# Minibinder mutations against a Flavobacteriaceae arsenate reductase

Target, arsenate reductase from Flavobacteriaceae: MGVIATNDREIKFYYSSVTSIGKQALAYVQASDKKIMEVDIAKTKVTGTQWAELANHLDLPLHKLIDTQHPDFIAAYGKDPDIEDPHDWLKLLGNCPQAFQRPILVNGHTAIQITSPSDVAAFLDTES

Starting binder: NEIEEELEEIAKRLKGLEAALERILRRMKRKPGDRNAEAALDAAIEEMKEVIEKLEKLKKKSQ

Folding the sequences together gives this model.
């Protein structure tokens, strides 16, 4: 195999195995012909630094990684939390990983949030 | 309009489902009996059920 360090085609897939969208999206990932590193956040703790890196790949502010409509989020923080500090959003993700409902695919410098499981197939097709 | 936005999201999802089915078909042809392709087909079936449910809710909202 050639030099892997120069190849930006390695794909990482961040998901939760305890969610329906995570399980369904994983099925598409595992049926693909692509080499994909799977990260199950239900089994592996994702650090604040890793969350920040994911947000940067998505070109999104940190709060966009959080499903503020999720019942567990609302129960803990309310419907309209007054959070100014980006670091408080990182603490939120660490303390309430259930609020991470939307899986993320990262392909080198490109990333998307999965809102429907079939978005995986569309992302992998990219140019079809 | 909220209903229009939800229909647009469903249309996008159906586009992704088409891509998913094409990949599943290619994989089944290349690897007959592949369990990952079968699991992906099950996921596509579940996603279609979700689309039907969303459409039924939208129909109630429009009444």
């Amino acid at each position: 195999m050639g030099v892997i360090a120069t190849n930006d085609r390695e794909i990482k897939f961040y998901y939760s195995s305890v969610t329906s969208i995570g399980k369904q999206a994983l099925a598409y990932v595992q049926a693909s012909d692509k080499k994909i590193m799977e990260v199950d956040i239900a089994k592996t703790k994702v650090t604040g630094t890793q969350w920040a890196e994911l947000a940067n790949h998505l070109d999104l502010p940190l709060h966009k990684l959080i499903d503020t409509q999720h019942p567990d989020f609302i129960a803990a923080y309310g419907k309209d939390p007054d959070i100014e500090d980006p670091h408080d959003w990182l603490k939120l993700l660490g303390n309430c990983p259930q609020a991470f409902q939307r899986p993320i695919l990262v392909n080198g410098h490109t990333a998307i949030q999965i809102t429907s499981p079939s978005d995986v197939a569309a992302f992998l097709d990219t140019e079809s | 309009n909220e209903i229009e936005e939800e229909l647009e999201e469903i249309a996008k999802r159906l586009k992704g489902l088409e891509a998913a089915l094409e990949r599943i078909l290619r994989r089944m042809k290349r690897k007959p009996g592949d369990r990952n392709a079968e699991a992906a087909l099950d996921a596509a079936i579940e996603e279609m059920k979700e689309v039907i449910e969303k459409l039924e809710k939208l129909k109630k909202k429009s009444q």

Every structure and every effect on binding described here was predicted computationally, and none was measured.

## Isoleucine in place of Ala19

Ala19, on the binder's first helix, rested against the target's Ala121. Isoleucine in its place left predicted binding essentially unchanged, and the starting design remained the parent. The larger side chain also reached the target's Ala122 and Asp125, but the binder's Arg23 lost contact with Leu124, which may have offset the gain.

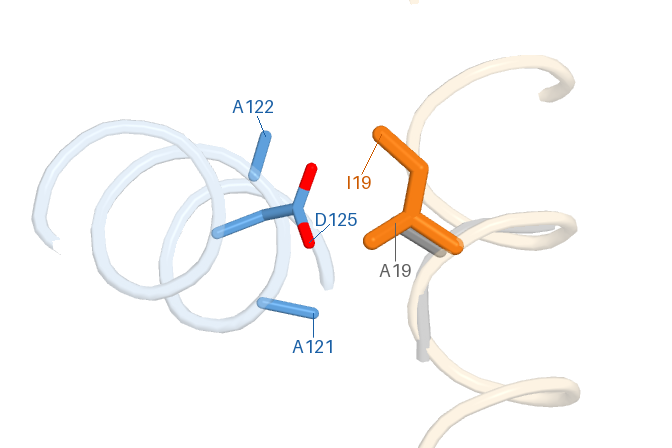
Isoleucine in place of Ala19 beside the target's Ala121, Ala122 and Asp125, with the old side chain gray, the new one orange and target residues blue. Here and below, any dashes link polar atoms that lie close in one sampled model; only those that persist from model to model count as bonds in the text.

## Histidine in place of Gly16

Gly16, also on the first helix, only grazed the target's Ser118, Asp119 and Ala122. With histidine there, predicted affinity rose, and this candidate became the parent. The ring lay against those same residues and hydrogen-bonded to Asp119, probably filling space that glycine had left empty.

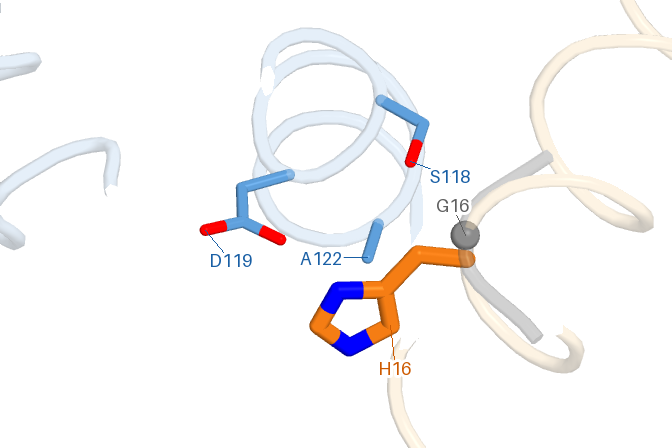
Histidine in place of Gly16, with the target's Ser118, Asp119 and Ala122.

## Asparagine in place of Arg13, glutamine in place of Arg27

Both arginines sat on the first helix. Arg13 hydrogen-bonded to the target's Ser116, while Arg27 bonded to the backbone of Ala31 and formed a salt bridge with Asp33. The candidate ranked worse and was dropped. The binder adopted a different pose, with Asn13 making no lasting contact and Gln27 just brushing the target's Asn56. The shorter, neutral side chains probably could not hold the original arrangement, though their effects were not separated.

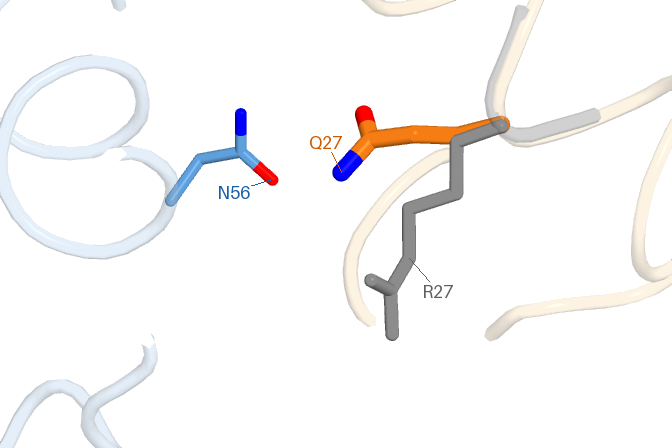
Glutamine in place of Arg27 near the target's Asn56, with the old binder overlaid on the new pose.

## Valine in place of Leu17, aspartate in place of Glu47

Leu17, on the first helix, touched the target's Ser118. Glu47, on the second, lay against Pro117 and hydrogen-bonded to Tyr28 and to the side chain and backbone of Ser118. Predicted affinity fell sharply, so the parent stayed. The model could not place the binder reliably, perhaps because shorter side chains no longer reached this patch.

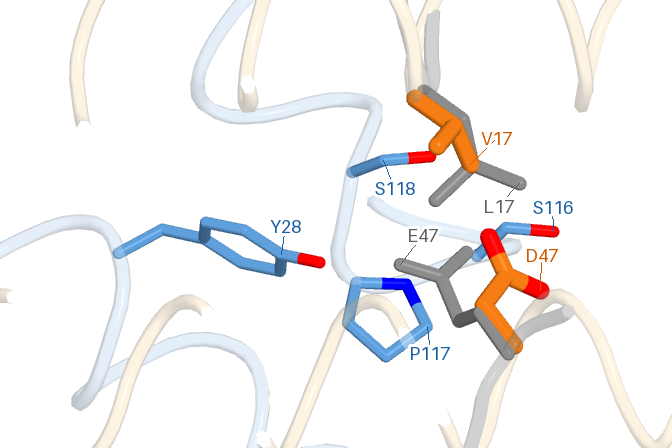
Aspartate in place of Glu47 and valine in place of Leu17, overlaid on the parent's pose, with the target's Tyr28, Ser116, Pro117 and Ser118.

## Aspartate in place of Glu47

This candidate changed only Glu47, the partner of the target's Tyr28, Pro117 and Ser118. By the model it was far less likely to bind, and it was discarded. Again no dependable pose emerged, so aspartate alone was enough for a large loss. It kept the charge but was one carbon shorter, suggesting that reach mattered.

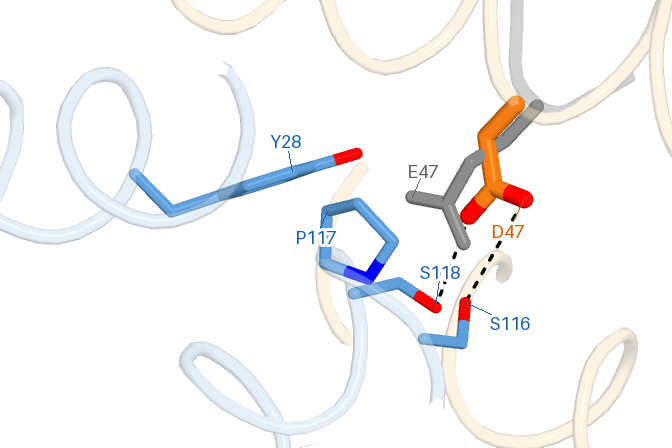
Aspartate in place of Glu47, with the target's Tyr28, Ser116, Pro117 and Ser118.

## Histidine in place of Glu47

Histidine next replaced the glutamate that bridged the target's Tyr28 and Ser118. Predicted binding was greatly reduced, and the parent was retained. The binder's placement was uncertain; a bulky, largely neutral ring presumably could not reproduce the carboxylate's hydrogen bonds.

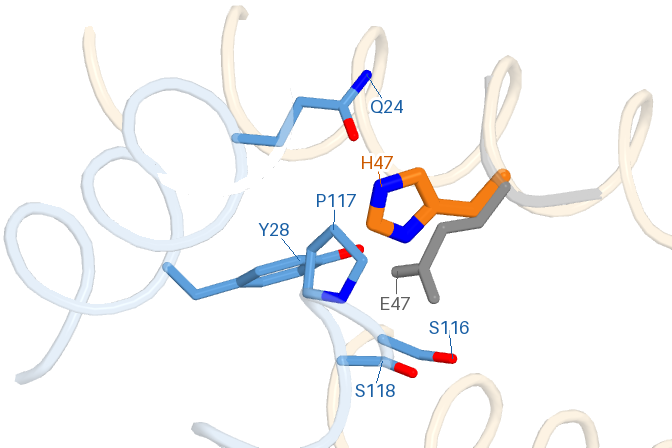
Histidine in place of Glu47, overlaid on the parent's pose, with the target's Gln24, Tyr28, Ser116, Pro117 and Ser118.

## Arginine in place of Ala37, isoleucine in place of Ala39

On the second helix, Ala37 and Ala39 made only glancing contact with the target's Ala31 and Ala27, respectively. The pair of mutations ranked far worse and was set aside. No trustworthy complex was predicted. Either larger side chain may have crowded the target helix.

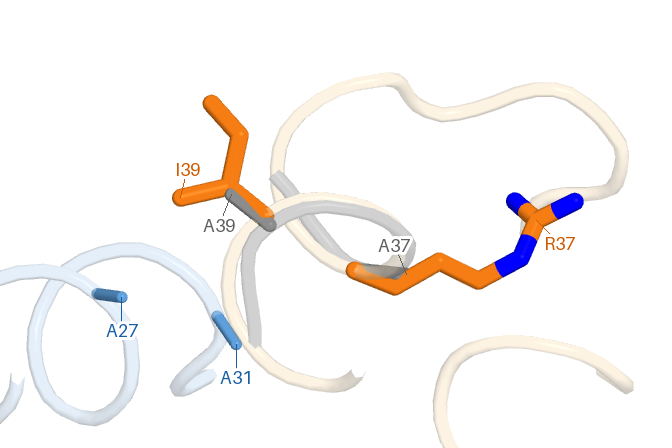
Isoleucine in place of Ala39 and arginine in place of Ala37, with the target's Ala27 and Ala31.

## Valine in place of Arg23

Arg23, on the first helix, lay along the target's Ala121 and Leu124 and formed a salt bridge with Asp125. Valine was predicted to stabilize the complex and was carried forward. It sat between the target's Ala31 and Ala121, while the binder's Ile24 met Tyr28 and Arg27 moved its hydrogen bond from the backbone of Ala31 to that of Gln30. A compact nonpolar fit apparently outweighed both the lost salt bridge and the approach of the binder's Glu22 to the like-charged Asp125.

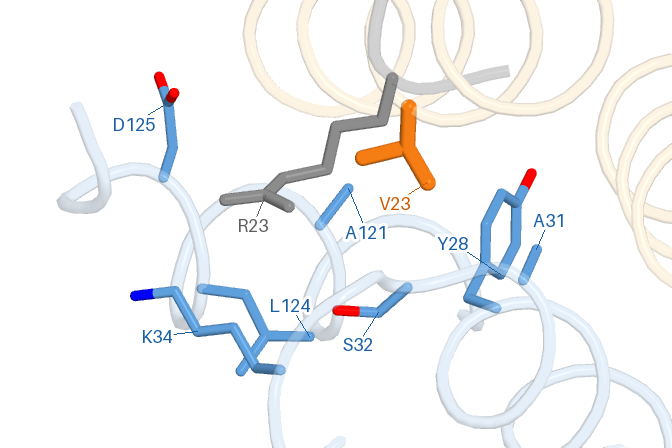
Valine in place of Arg23, with the target's Tyr28, Ala31, Ser32, Lys34, Ala121, Leu124 and Asp125.

## Glycine in place of Ala37, glutamine in place of Glu46

On the second helix, Ala37 skimmed the target's Ala31, and Glu46 had no persistent partner. Predicted binding improved, making this the new parent. Gly37 made no lasting contact, and Gln46 only brushed the target's Gln24. The binder's Arg13 gained contact with Ser116, but its Asn36 left Ala31 and its Ala40 left Ala27 and Tyr28. These shifts did not clearly explain the gain or assign it to either mutation.

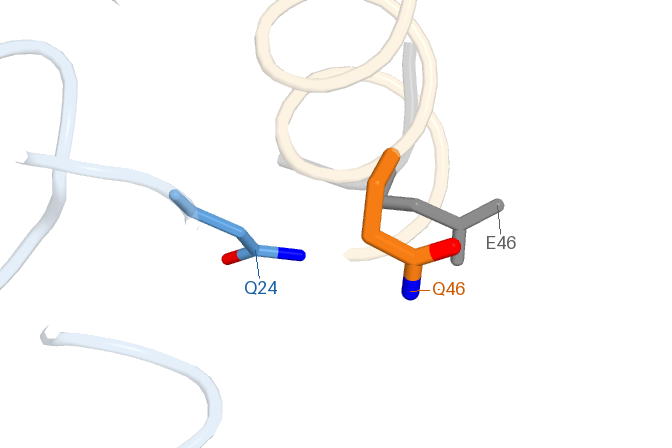
Glutamine in place of Glu46, with the target's Gln24.

## Valine in place of Arg27

In this parent, Arg27 touched the target's Ala31 and hydrogen-bonded to the backbone of Gln30. Predicted affinity fell with valine, which was not kept. Contact with Ala31 survived, but valine could not donate the hydrogen bond, a likely cause of the loss. The binder's Val23 also slipped off Ala31, and its Arg30 off Asp33.

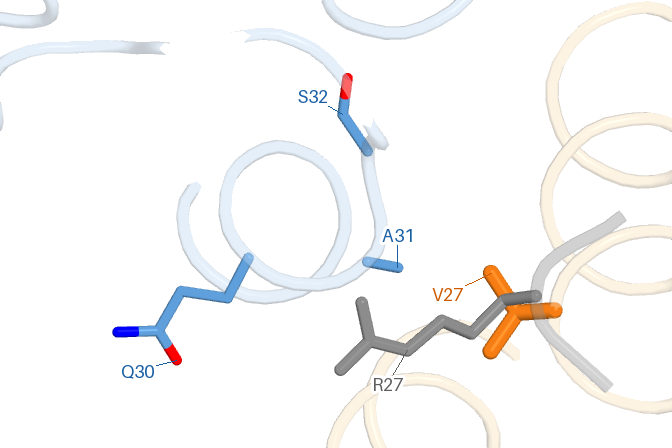
Valine in place of Arg27, with the target's Gln30, Ala31 and Ser32.

## Glutamate in place of Arg27, phenylalanine in place of Ala44

Arg27 held the target's Gln30 backbone and Ala31, while Ala44, on the second helix, bonded to Tyr28 through its own backbone. Together the mutations were predicted to destabilize the complex severely, and the parent stood. Glu27 kept only the Ala31 contact, Phe44 scarcely met Tyr28, and the binder's Ala43 lost that ring. A new salt bridge from the binder's Arg13 to Asp119 did not compensate. Either the charge reversal or the added bulk could have been responsible.

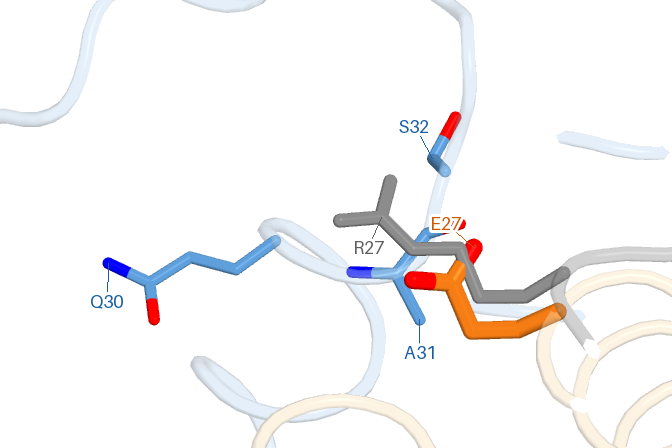
Glutamate in place of Arg27, with the target's Gln30, Ala31 and Ser32.

## Phenylalanine in place of Arg27

Phenylalanine alone replaced the arginine that met the target's Gln30 and Ala31. This candidate ranked far worse and went no further. The ring touched Ala31, but both position 27 and the binder's Asn36 lost their hydrogen bonds to the Gln30 backbone. As with valine, nonpolar contact seemed a poor substitute for a donor.

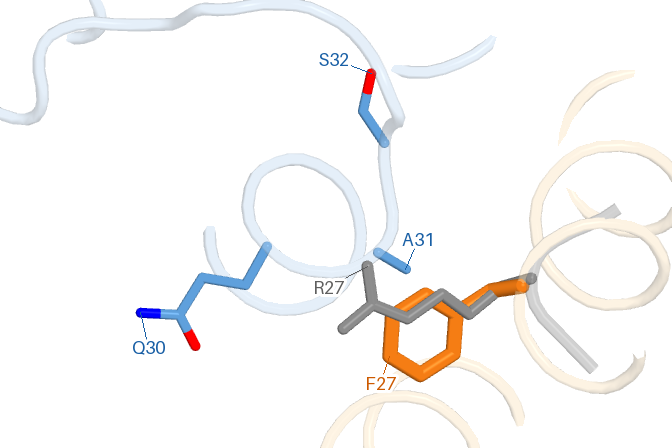
Phenylalanine in place of Arg27, with the target's Gln30, Ala31 and Ser32.

## Methionine in place of Gln46

The binder's Gln46 lay at the fringe of the target's Gln24. Methionine made no appreciable difference to predicted affinity, so glutamine stayed. Its contact with Gln24 was just as faint, suggesting that this position contributed little directly.

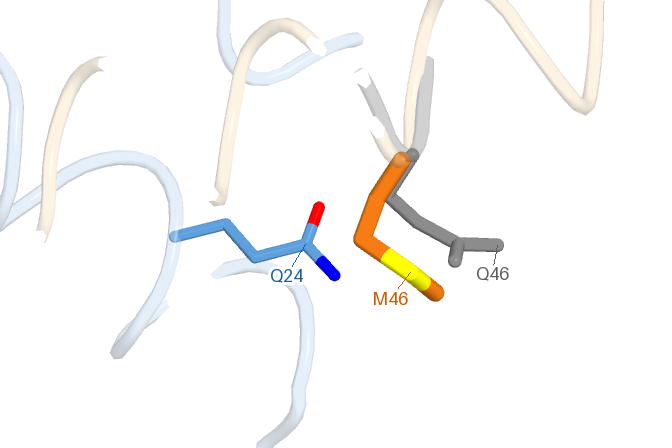
Methionine in place of Gln46, with the target's Gln24.

## Threonine in place of Val23, aspartate in place of Glu47

Val23 spanned the target's Ala31 and Ala121, and Glu47 touched Pro117 and bonded to Ser118. The model rated this candidate much less likely to bind, and it was rejected. Thr23 lost Ala121. Asp47 hydrogen-bonded to Ser116 and Ser118 but lost Pro117 and the Ser118 backbone. Aspartate's earlier result made it the likelier cause, although threonine was never tried alone.

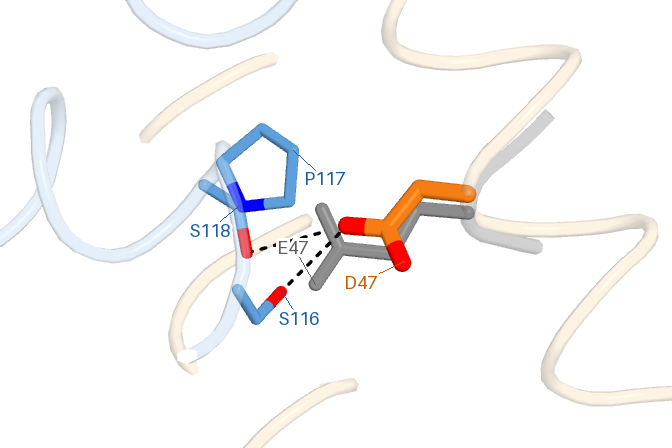
Aspartate in place of Glu47, with the target's Ser116, Pro117 and Ser118.

## Isoleucine in place of Glu47

Here isoleucine replaced the glutamate at the target's Pro117 and Ser118. Predicted binding dropped steeply, leaving the parent in place. The model settled on no reliable pose, plausibly because a hydrocarbon side chain offered nothing to the serine's hydroxyl and backbone amide.

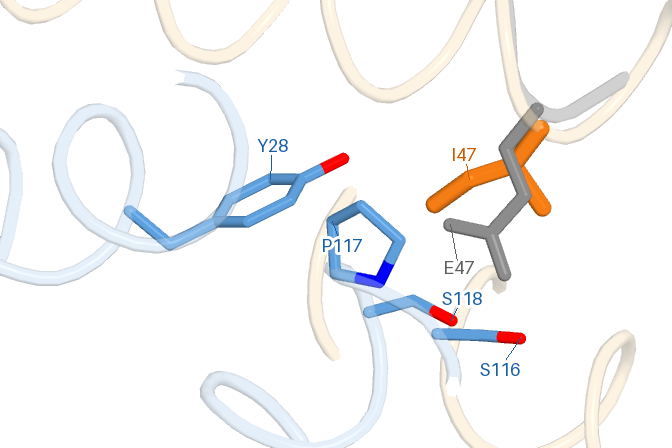
Isoleucine in place of Glu47, overlaid on the parent's pose, with the target's Tyr28, Ser116, Pro117 and Ser118.

## Methionine in place of Ala20, serine in place of Ile24

On the first helix, Ala20 rested on the target's Tyr28, and Ile24 touched it lightly. The candidate ranked far below the parent and was abandoned. Its position on the target was unresolved. Methionine may have crowded the tyrosine, or serine may have weakened the nonpolar surface beside it.

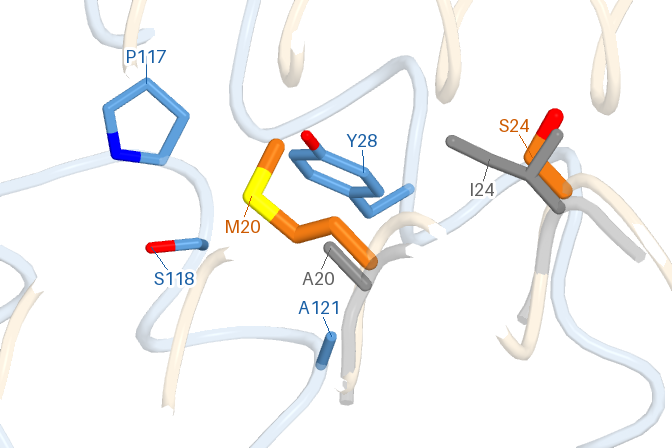
Methionine in place of Ala20 and serine in place of Ile24, overlaid on the parent's pose, with the target's Tyr28, Pro117, Ser118 and Ala121.

## Arginine in place of Glu8, lysine in place of Asn36

Glu8, on the first helix, had no regular contact with the target. Asn36, on the second, lay against the target's Gln30 and bonded to its backbone. Predicted affinity rose, and both mutations passed into the parent. Arg8 stayed clear of the target, and Lys36 touched Gln30 without the hydrogen bond. Elsewhere, the binder's Val23 reached Ser32, Ala44 settled against Tyr28, and Glu47 regained its bond to that tyrosine. This closer seating may explain the gain, but neither mutation was tested separately.

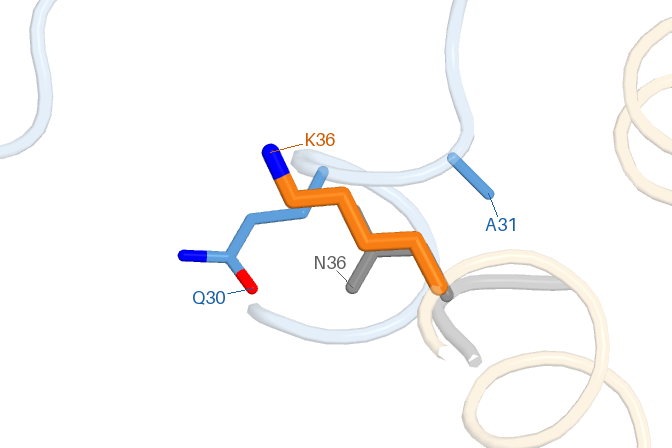
Lysine in place of Asn36, with the target's Gln30 and Ala31.

## Glutamine in place of Glu47

Glu47 now touched the target's Pro117 and bonded to both Tyr28 and Ser118. Glutamine greatly reduced predicted binding and was not adopted. It nevertheless kept those contacts and added a hydrogen bond to Ser116, while the binder's Arg13 and Ala44 loosened from Ser116 and Tyr28, respectively. Charge therefore probably mattered as well as length: Ser118 lay near the start of a helix, where exposed backbone amides favor a carboxylate.

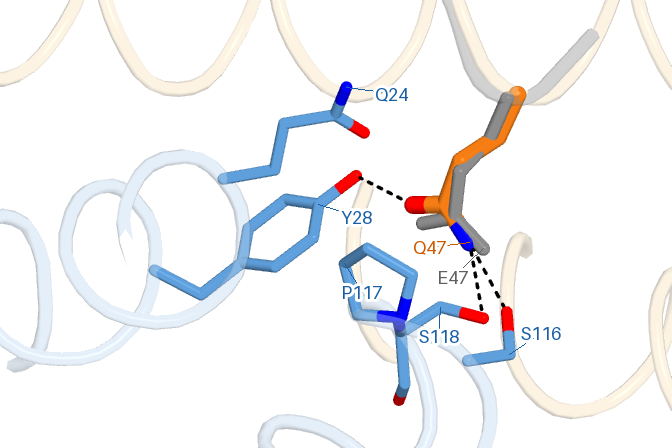
Glutamine in place of Glu47, with the target's Gln24, Tyr28, Ser116, Pro117 and Ser118.

## The resulting design and what the predictions favor

The best design carried Arg8, His16, Val23, Lys36, Gly37 and Gln46. It ranked far better than the start, with a confidently predicted interface.

Final binder: NEIEEELREIAKRLKHLEAALEVILRRMKRKPGDRKGEAALDAAIQEMKEVIEKLEKLKKKSQ

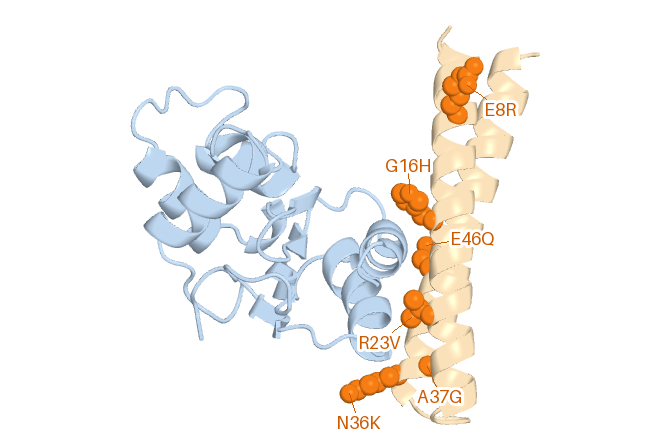
The final complex, with the target pale blue, the binder pale orange and side chains that differ from the start as orange spheres.

The predictions favored glutamate at binder position 47, bridging the target's Tyr28 and Ser118 with both full length and a negative charge. They also favored histidine at 16 beside the target's Asp119, compact nonpolar valine at 23 between Ala31 and Ala121, and arginine at 27 as a donor to the Gln30 backbone. The binder's Arg13 and Leu17 held the target's Ser116 and Ser118, and alanines at 20, 40, 43 and 44 surrounded Tyr28. Binder positions 19 and 46 tolerated isoleucine and methionine without predicted gain.

By the model, the main things to avoid were replacing the binder's Glu47 and putting a nonpolar residue at 27. Added bulk at 20, 37, 39 or 44 also looked risky, though that evidence came only from paired mutations.